Redesigning a nanobody against a DUF4440 domain protein

The starting design is a nanobody that rests all three of its binding loops, CDR1 to CDR3, against a DUF4440 domain-containing protein from Pseudomonadota. Every structure and every verdict on binding here comes from computation, not measurement. Residues are numbered sequentially along each chain, not by an antibody scheme.

Target sequence: MSDVSFEAVTREIRRRSDNFASFFRAGDAAGLVADYYVDEPQMSAPDMPLLTSRAAITGLFEELMKGFSACDLTQHDVRVSGERAYELGIAIVTPKDASAPKVDCRYVIVWRKAADGWRVELDFFAFGKLI

Starting nanobody: QVQLQESGGGLVQAGGSLRLSCAASEHPGFIFYLGWFRQAPGKEREFVAAISWFGGSTYYADSVKGRFTISRDNAKRTQYLQMSSLKPEDTAVYYCAASRRLLPSYGPEDYDYWGQGTQVTVSS

Here is the predicted structure of the unmutated complex.
Amino acid sequence: MSDVSFEAVTREIRRRSDNFASFFRAGDAAGLVADYYVDEPQMSAPDMPLLTSRAAITGLFEELMKGFSACDLTQHDVRVSGERAYELGIAIVTPKDASAPKVDCRYVIVWRKAADGWRVELDFFAFGKLI
Amino acid sequence: QVQLQESGGGLVQAGGSLRLSCAASEHPGFIFYLGWFRQAPGKEREFVAAISWFGGSTYYADSVKGRFTISRDNAKRTQYLQMSSLKPEDTAVYYCAASRRLLPSYGPEDYDYWGQGTQVTVSS
């Protein structure tokens, strides 16, 4: 892949991650999922069965947004191979209760190039620091 | 490993009030929901109430809405069930429970840690 193609993909992926954070702050779970995920996504959340639909993932974010005001993503590494990309990163989830500590998450996600741009097809996250 | 211990059960007259407490020894991981279940003789264990650890959102079975209040004190690792306007139908063993799931759960199969139970008896 040329440096220009890699830069274009990583710039689009960064924009999607920034949109994710903005939708989360707005409390807009449906908008978040519509912008970030493919039509048939999968998510492995800690201690839960695999979520296999936009509706199920939307429900998870709706519940999280009741207790948390922000979820900010930091990309540690991104690898692009054809119409797939792999992202290793950090999510910091901020409770609405300012006295409660932020929650560290680490994740790996797989992006797929869909007809209308790059979207997440597999989302796997765990609690704890990446680094 | 986390251990849960209920207290505050006993005998109370119909219309009365009772407060149950549940203390945790430690939390071996992330706990997102605290809950109460109850089991009357010959019945299945049924959901009573749940509270989210981080947001404080509360969830109640229809049979107890308006009469029971769940709360928690995270610093003390303790959850509470305030029961008011008690009816003989509320007679049961009450169990506290904790769940690692990120969504509210209403079935006992979705709770990871359980107390041993405390008897509540409501006389007419």
């Amino acid at each position: 892949m040329s440096d220009v193609s890699f830069e274009a993909v990583t710039r689009e992926i960064r924009r999607r991650s920034d949109n994710f954070a903005s939708f989360f702050r707005a409390g807009d779970a449906a908008g978040l999922v519509a912008d970030y995920y493919v039509d048939e996504p999968q998510m492995s959340a800690p201690d839960m069965p695999l979520l296999t639909s936009r509706a199920a993932i939307t429900g998870l974010f709706e519940e999280l947004m009741k207790g948390f005001s922000a979820c900010d993503l930091t990309q540690h590494d991104v690898r692009v191979s054809g119409e797939r990309a792999y992202e290793l990163g950090i999510a910091i989830v901020t409770p609405k209760d300012a006295s409660a500590p932020k929650v560290d998450c680490r994740y790996v996600i797989v992006w797929r190039k869909a007809a209308d741009g790059w979207r997440v097809e597999l989302d796997f996250f765990a609690f704890g620091k990446l680094i | 490993q986390v251990q849960l211990q209920e207290s505050g059960g006993g005998l109370v007259q119909a219309g009365g009030s009772l407060r149950l407490s549940c203390a945790a020894s430690e939390h071996p991981g992330f706990i997102f929901y605290l809950g109460w279940f109850r089991q009357a003789p010959g019945k299945e264990r049924e959901f009573v109430a749940a509270i989210s650890w981080f947001g404080g959102s509360t969830y109640y079975a229809d049979s107890v809405k308006g009469r029971f209040t769940i709360s928690r004190d995270n610093a003390k690792r303790t959850q509470y069930l305030q029961m008011s306007s008690l009816k003989p139908e509320d007679t049961a063993v009450y169990y506290c429970a904790a769940s690692r799931r990120l969504l509210p759960s209403y079935g006992p199969e979705d709770y990871d840690y359980w107390g041993q139970g405390t008897q509540v008896t409501v006389s007419s």

In CDR3, Leu102 and Leu103 cover a hydrophobic patch around target Met48 and Leu60, while Arg100 lies against target Asp47. The nanobody's Tyr33, Tyr59 and Pro104 gather around Glu63 on a target helix. Phe30 and Phe32 of CDR1 meet target Phe127, and Phe54 of CDR2 meets target Phe68 and Val103. Each new design is made from the best so far, the incumbent, and compared with it.

Design 1 is Y33F+F54R. Tyr33 hydrogen-bonds to target Glu63, and Phe54 lies against target Phe68 and Val103. Predicted affinity is far lower, and no reliable binding arrangement emerges. Removing a bonding hydroxyl and placing a charge on a nonpolar surface could each be responsible.

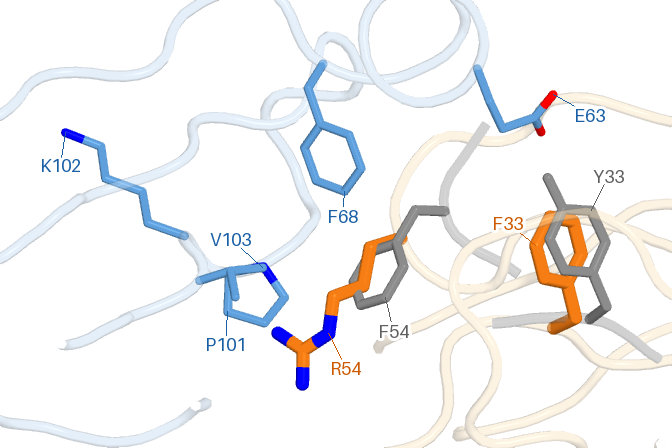
Y33F+F54R near target Glu63, Phe68 and Val103, with old side chains gray, new ones orange and target residues blue. Each close-up shows one of several predicted models, with close polar atoms joined by dashes; the description keeps to bonds found in a majority of the models.

Design 2, F54W+S57F+L102K+P104R, alters Phe54 again, along with Ser57, which grazes target Lys66; Leu102, which contacts target Met48, Leu60 and Phe125; and Pro104, beside target Glu63. It is predicted to bind far worse and cannot be placed with confidence. Lysine in the hydrophobic patch is a likely cause, though it is only one of four changes.

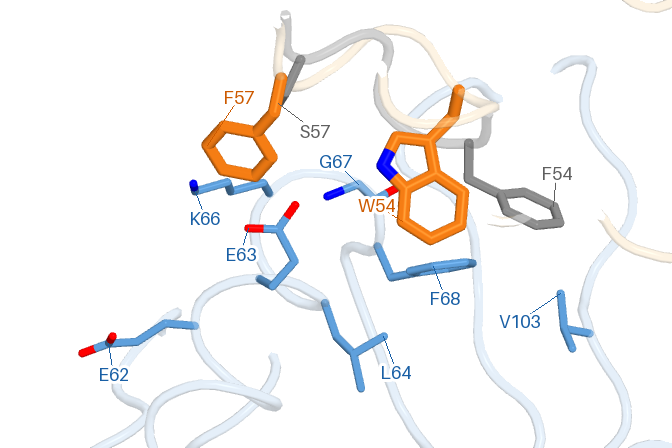
F54W and S57F, overlaid on the incumbent's pose, near target Lys66, Phe68 and Val103.

Design 3, S57K+Y59N+L102R+P104V, revisits three of those positions and replaces Tyr59, a hydrogen-bond partner of target Glu63 and Lys66. Again predicted affinity is far lower, with no dependable pose. Arginine would be costly to bury, and asparagine is probably too short to make the tyrosine's bonds.

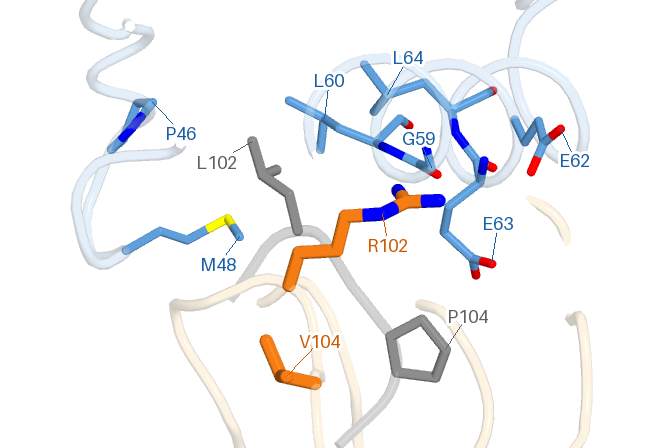
L102R and P104V, overlaid on the incumbent's pose, near target Met48, Leu60 and Glu63.

Design 4 makes S52A+F54Y in CDR2, where Ser52 has no lasting target contact and Phe54 touches target Phe68 and Val103. It is predicted to bind far better and becomes the incumbent. Tyr54 keeps those partners and adds target Gly67 and Pro95, while the nanobody's Arg101 gains a hydrogen bond to the backbone of target Asp47. Tyrosine plausibly extends the ring's reach while preserving its packing, although Ala52 may contribute by shaping the loop.

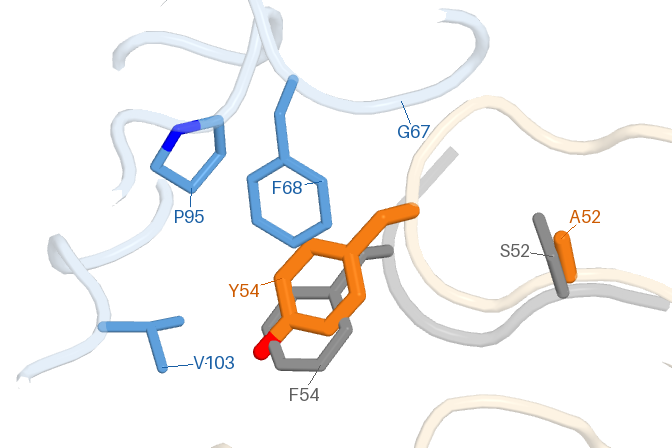
S52A+F54Y with target Gly67, Phe68, Pro95 and Val103.

Design 5, G29S+S57E, changes residues that only brush target Val103 and Lys66, respectively. Predicted affinity is lower. Ser29 remains marginal, while Glu57 settles against target Lys66 and the nanobody's Tyr59 loses its bond to that lysine. The glutamate may disturb its surroundings more than the opposite charges repay.

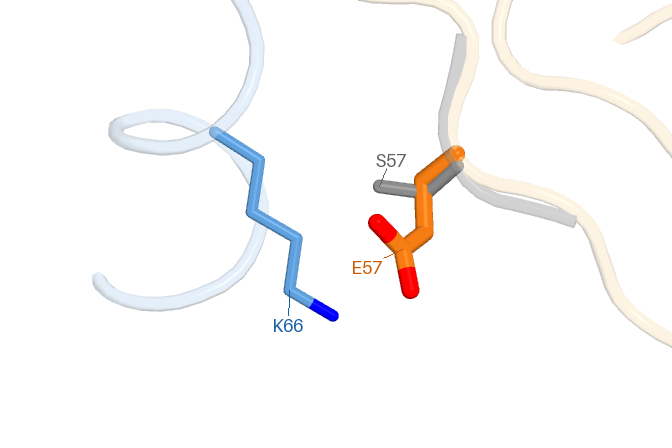
S57E beside target Lys66.

Design 6 is F30L+L102K. Phe30 leans on target Phe127, and Leu102 sits among target Met48, Leu60 and Phe125. The pair is predicted to bind far worse, with no trustworthy placement. Every design with a positive charge at 102 has fared this way, suggesting that the site needs a nonpolar residue, though the charge is never tested alone.

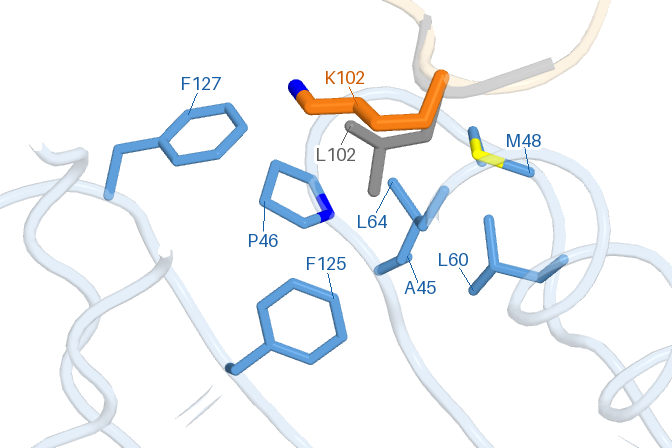
L102K, overlaid on the incumbent's pose, among target Met48, Leu60, Leu64, Phe125 and Phe127.

Design 7 is R100F+R101H. In the incumbent, Arg100 forms a salt bridge with target Asp47, while Arg101 bonds to that residue's backbone and touches target Met48. Predicted affinity is much lower. His101 retains the backbone bond and rests against the aspartate, but Phe100 only skims target Asp47 and Phe127. The lost salt bridge is the likeliest explanation.

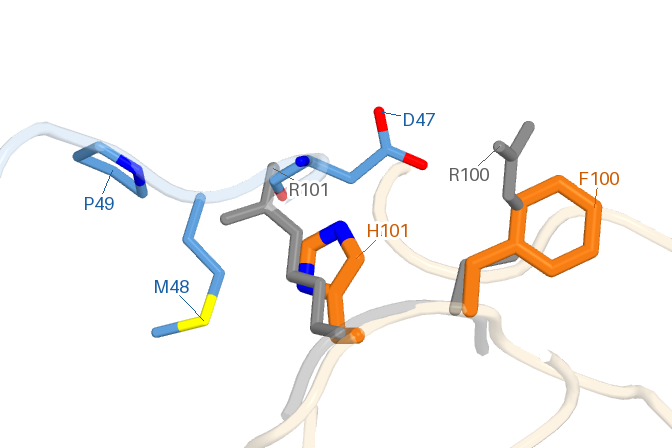
R100F+R101H beside target Asp47, Met48 and Pro49.

Design 8, F30V+R100H+R101N+L103N, replaces both arginines, the ring facing target Phe127, and Leu103, which contacts target Met48, Leu60 and Glu63. It is predicted to bind far worse, and its position on the target is uncertain. Hydrophobic packing and charge pairing probably suffer together.

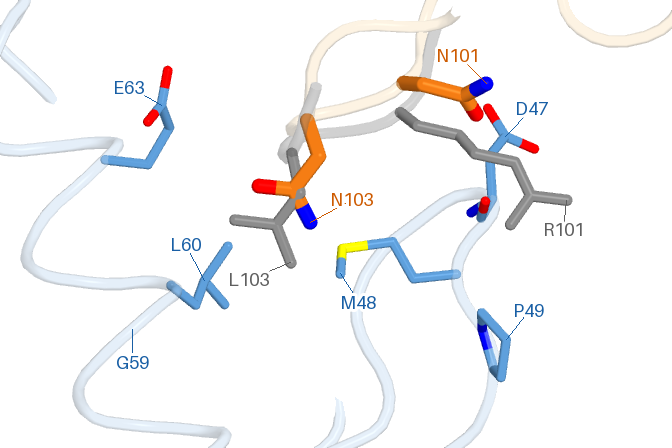
R101N and L103N near target Asp47, Met48, Leu60 and Glu63.

Design 9 is G29R+R101G+G107R+D112N. Arg101 engages target Asp47 and Met48, Gly29 grazes target Val103, and Gly107 and Asp112 make no consistent contact. Predicted affinity is higher, so all four substitutions are carried forward. Gly101 has only faint contact with the arginine's former partners, and the other new residues have no steady partners. The contacts do not explain the gain, but Arg101 appears dispensable.

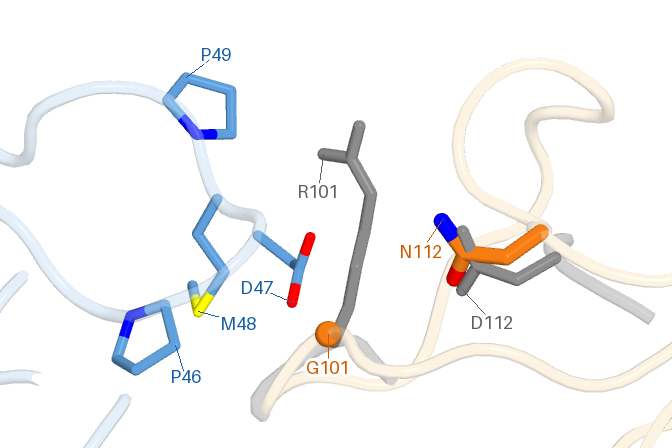
R101G and D112N with the target loop from Pro46 to Pro49.

Design 10, Y54F+L103G, removes the hydroxyl from Tyr54, which meets target Gly67, Phe68, Pro95 and Val103, and the side chain from Leu103, which covers target Met48 and Leu60. Predicted affinity falls steeply, and no convincing complex forms. Since the starting design docks with Phe54, suspicion falls mainly on Gly103, which would uncover the patch and loosen the loop.

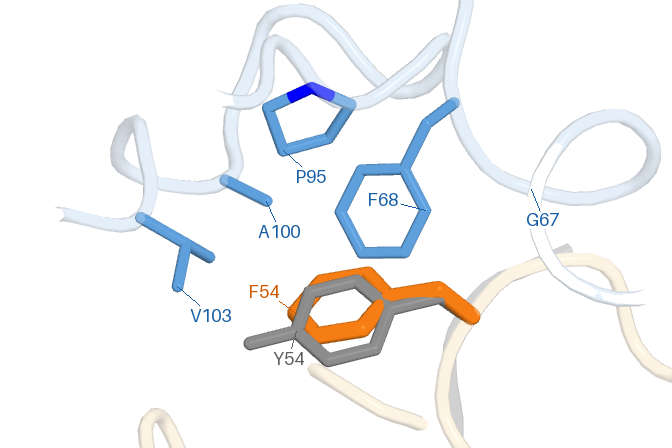
Y54F near target Gly67, Phe68, Pro95 and Val103.

Design 11, Y59W+P104L, changes two neighbors of target Glu63: Tyr59, which bonds to it and to target Lys66, and Pro104, which presses against it. The result is predicted to bind far worse. Trp59 scarcely reaches the glutamate, Leu104 has no stable contact, and the nanobody's Tyr33 and Arg100 lose packing. Its His27 and Phe30 newly touch target Pro101 and Gly128, respectively, suggesting that the nanobody shifts as its hold on the helix loosens.

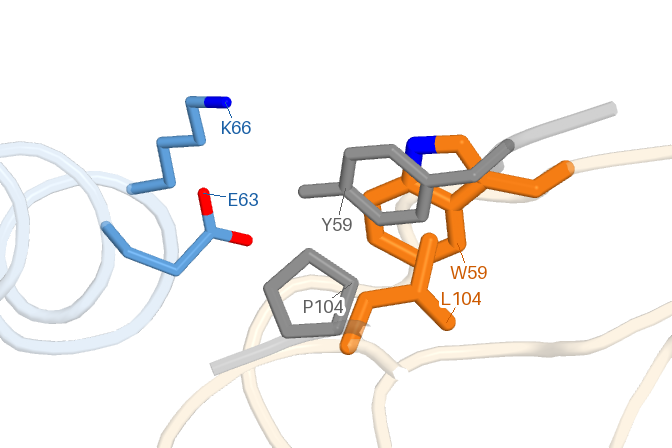
Y59W+P104L beside target Glu63 and Lys66.

Design 12 is L103W+P104R. Both original residues touch target Glu63, and Leu103 also meets target Met48 and Leu60. Predicted affinity is far lower. Trp103 stays on the patch but trades the glutamate for target Leu51, and Leu102 gains target Phe127. Arg104 forms a salt bridge with target Glu63 yet lies close to target Lys66. Repulsion from that lysine, the tryptophan's bulk, or both may outweigh the new contacts.

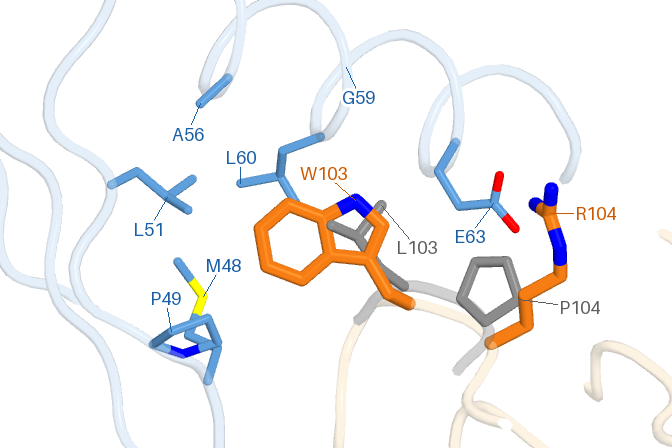
L103W+P104R near target Met48, Leu51, Leu60 and Glu63.

Design 13, F30Y+L103F, enlarges the ring against target Phe127 and the leucine over target Met48, Leu60 and Glu63. It is predicted to bind worse. Both positions keep their partners, with Tyr30 adding target Val103 and Phe103 adding target Gly59. More contact need not mean a better fit, and a rigid ring at 103 may suit the helix surface less well than leucine.

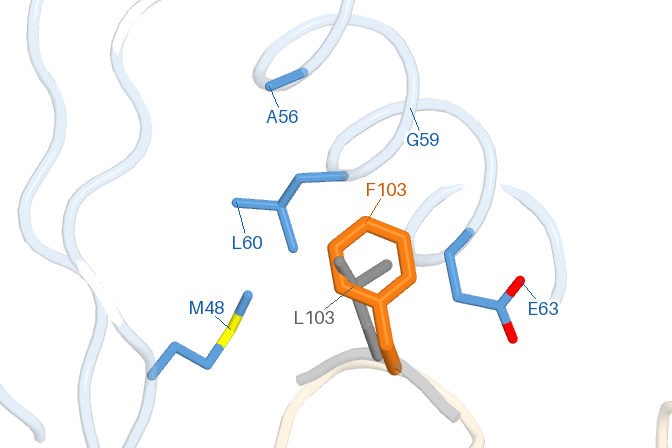
L103F against target Met48, Gly59, Leu60 and Glu63.

Design 14, Y33L+G101A+L102N+L103F, replaces a tyrosine bonded to target Glu63, the glycine near target Asp47, and both leucines on the hydrophobic patch. Predicted affinity is much lower, and the binding arrangement is unresolved. A lost hydrogen bond and a polar amide at 102 are both plausible causes.

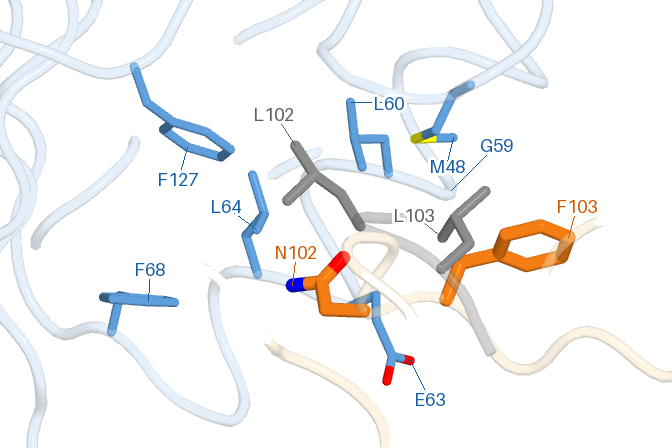
L102N and L103F, overlaid on the incumbent's pose, near target Met48, Leu60, Leu64 and Phe127.

Design 15, Y33W+Y59G, exchanges both tyrosines that hydrogen-bond to target Glu63. This design is predicted to bind far worse. Trp33 still touches the glutamate but makes no bond, and Gly59 loses contact, although Leu102 gains target Phe127. The carboxylate appears to need well-placed hydrogen-bond donors, for which packing is a poor replacement.

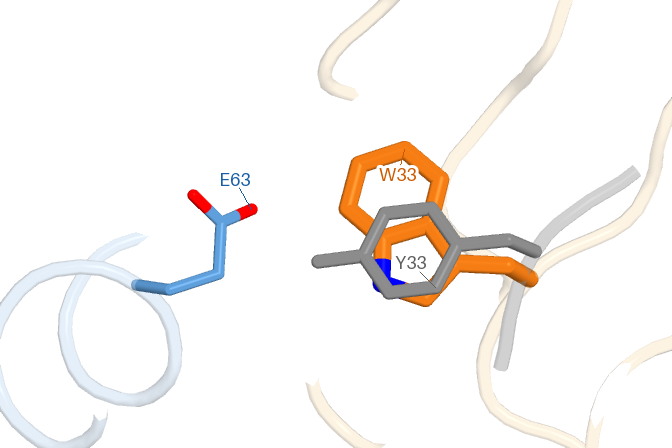
Y33W beside target Glu63.

Design 16 is F30W+S57Y. Phe30 rests on target Phe127, and Ser57 lightly touches target Lys66. Predicted affinity is lower. Trp30 finds no additional partner, while Tyr57 lies against target Lys66 and the bond from Tyr59 to that lysine disappears. As in design 5, a larger residue at 57 may crowd this edge, though neither design isolates the effect.

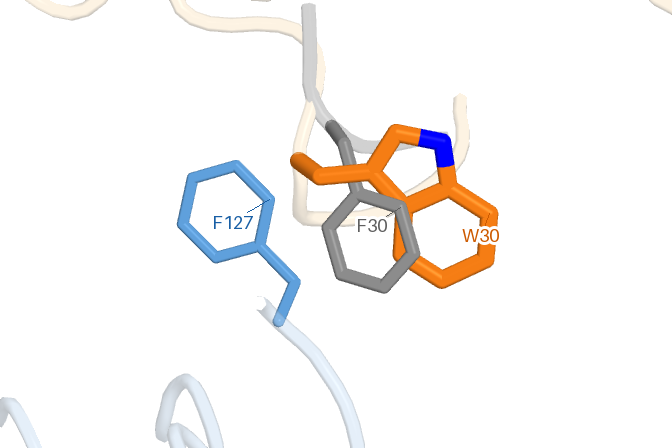
F30W beside target Phe127.

Design 17, F30Y+W53V, changes the same partner of target Phe127 along with Trp53, which has no persistent target contact. It is predicted to bind better and becomes the incumbent. Tyr30 spans target Val103 and Phe127, as in design 13, which makes Phe103 the likelier liability there. The gain could come from this wider contact or from an indirect effect of Val53. Tyr59 again loses its bond to target Lys66, so that loss alone need not lower predicted affinity.

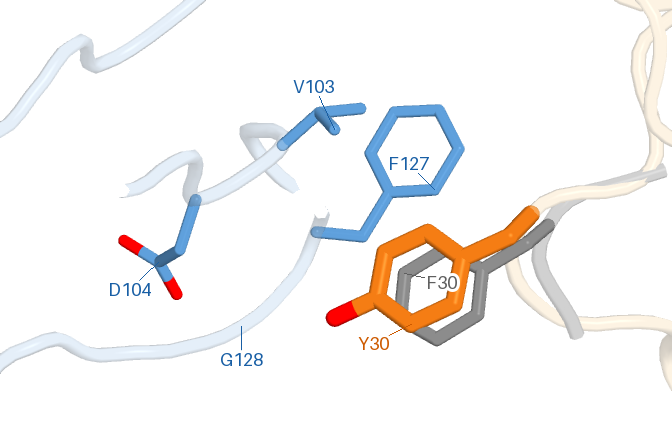
F30Y near target Val103, Asp104, Phe127 and Gly128.

Design 18, R29G+V53W+Y54F+N112D, restores four starting residues. In the incumbent, Arg29 and Asn112 brush target Asp104 and Asp47, respectively, Val53 has no regular partner, and Tyr54 meets target Gly67, Phe68 and Pro95. Predicted affinity is far lower, with no reliable pose. The missing hydroxyl may matter, as may a more negative nanobody surface near two target aspartates.

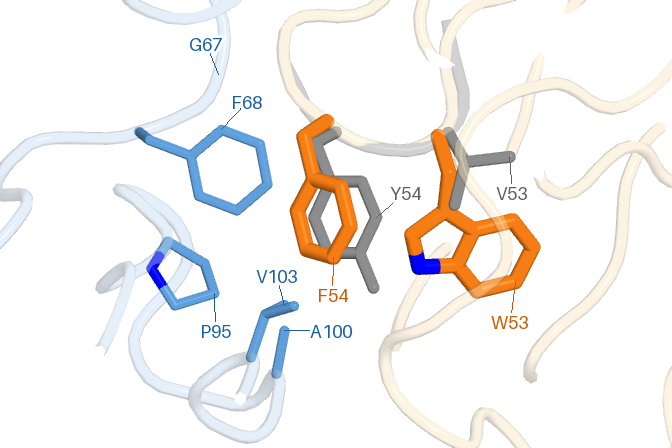
V53W and Y54F with target Gly67, Phe68, Pro95 and Val103.

The best design overall is design 17, which carries G29R+F30Y+S52A+W53V+F54Y+R101G+G107R+D112N. Its interface is modelled with confidence, and it is predicted to bind far better than the starting nanobody.

Final sequence: QVQLQESGGGLVQAGGSLRLSCAASEHPRYIFYLGWFRQAPGKEREFVAAIAVYGGSTYYADSVKGRFTISRDNAKRTQYLQMSSLKPEDTAVYYCAASRGLLPSYRPEDYNYWGQGTQVTVSS

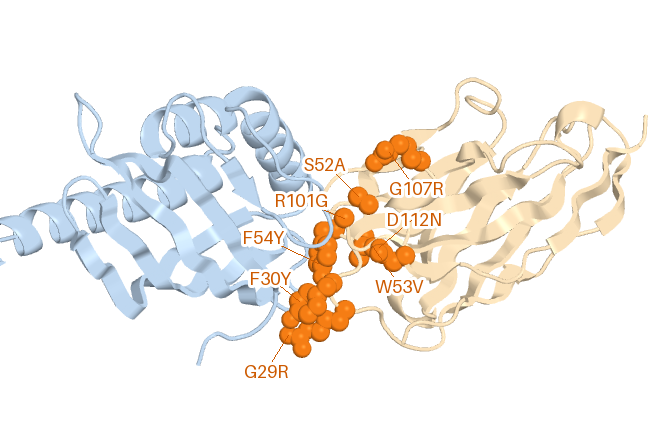
The final complex, with the target pale blue, the nanobody pale orange and side chains that differ from the start as orange spheres.

Against this target, the predictions favor a hydrophobic center bordered by specific polar contacts. Leucine suits both central positions: Leu102 meets target Met48, Leu60, Leu64, Phe125 and Phe127, and Leu103 covers the adjoining surface. Aromatic rings extend the packing, with Tyr30 and Phe32 at target Phe127 and Tyr54 at target Gly67, Phe68 and Pro95. Target Glu63 is best served by hydrogen bonds from Tyr33 and Tyr59 with a compact Pro104 alongside, and target Asp47 by a salt bridge from Arg100.

The predictions disfavor charged or polar residues at nanobody position 102, glycine, asparagine or large rings at 103, larger side chains at 57, and replacement of Tyr33, Tyr59, Arg100 or Pro104. Because the substitutions come in groups, these preferences remain inferences. The designs with higher predicted affinity all keep that core, while adding a hydroxyl to a contacting ring or changing residues around it.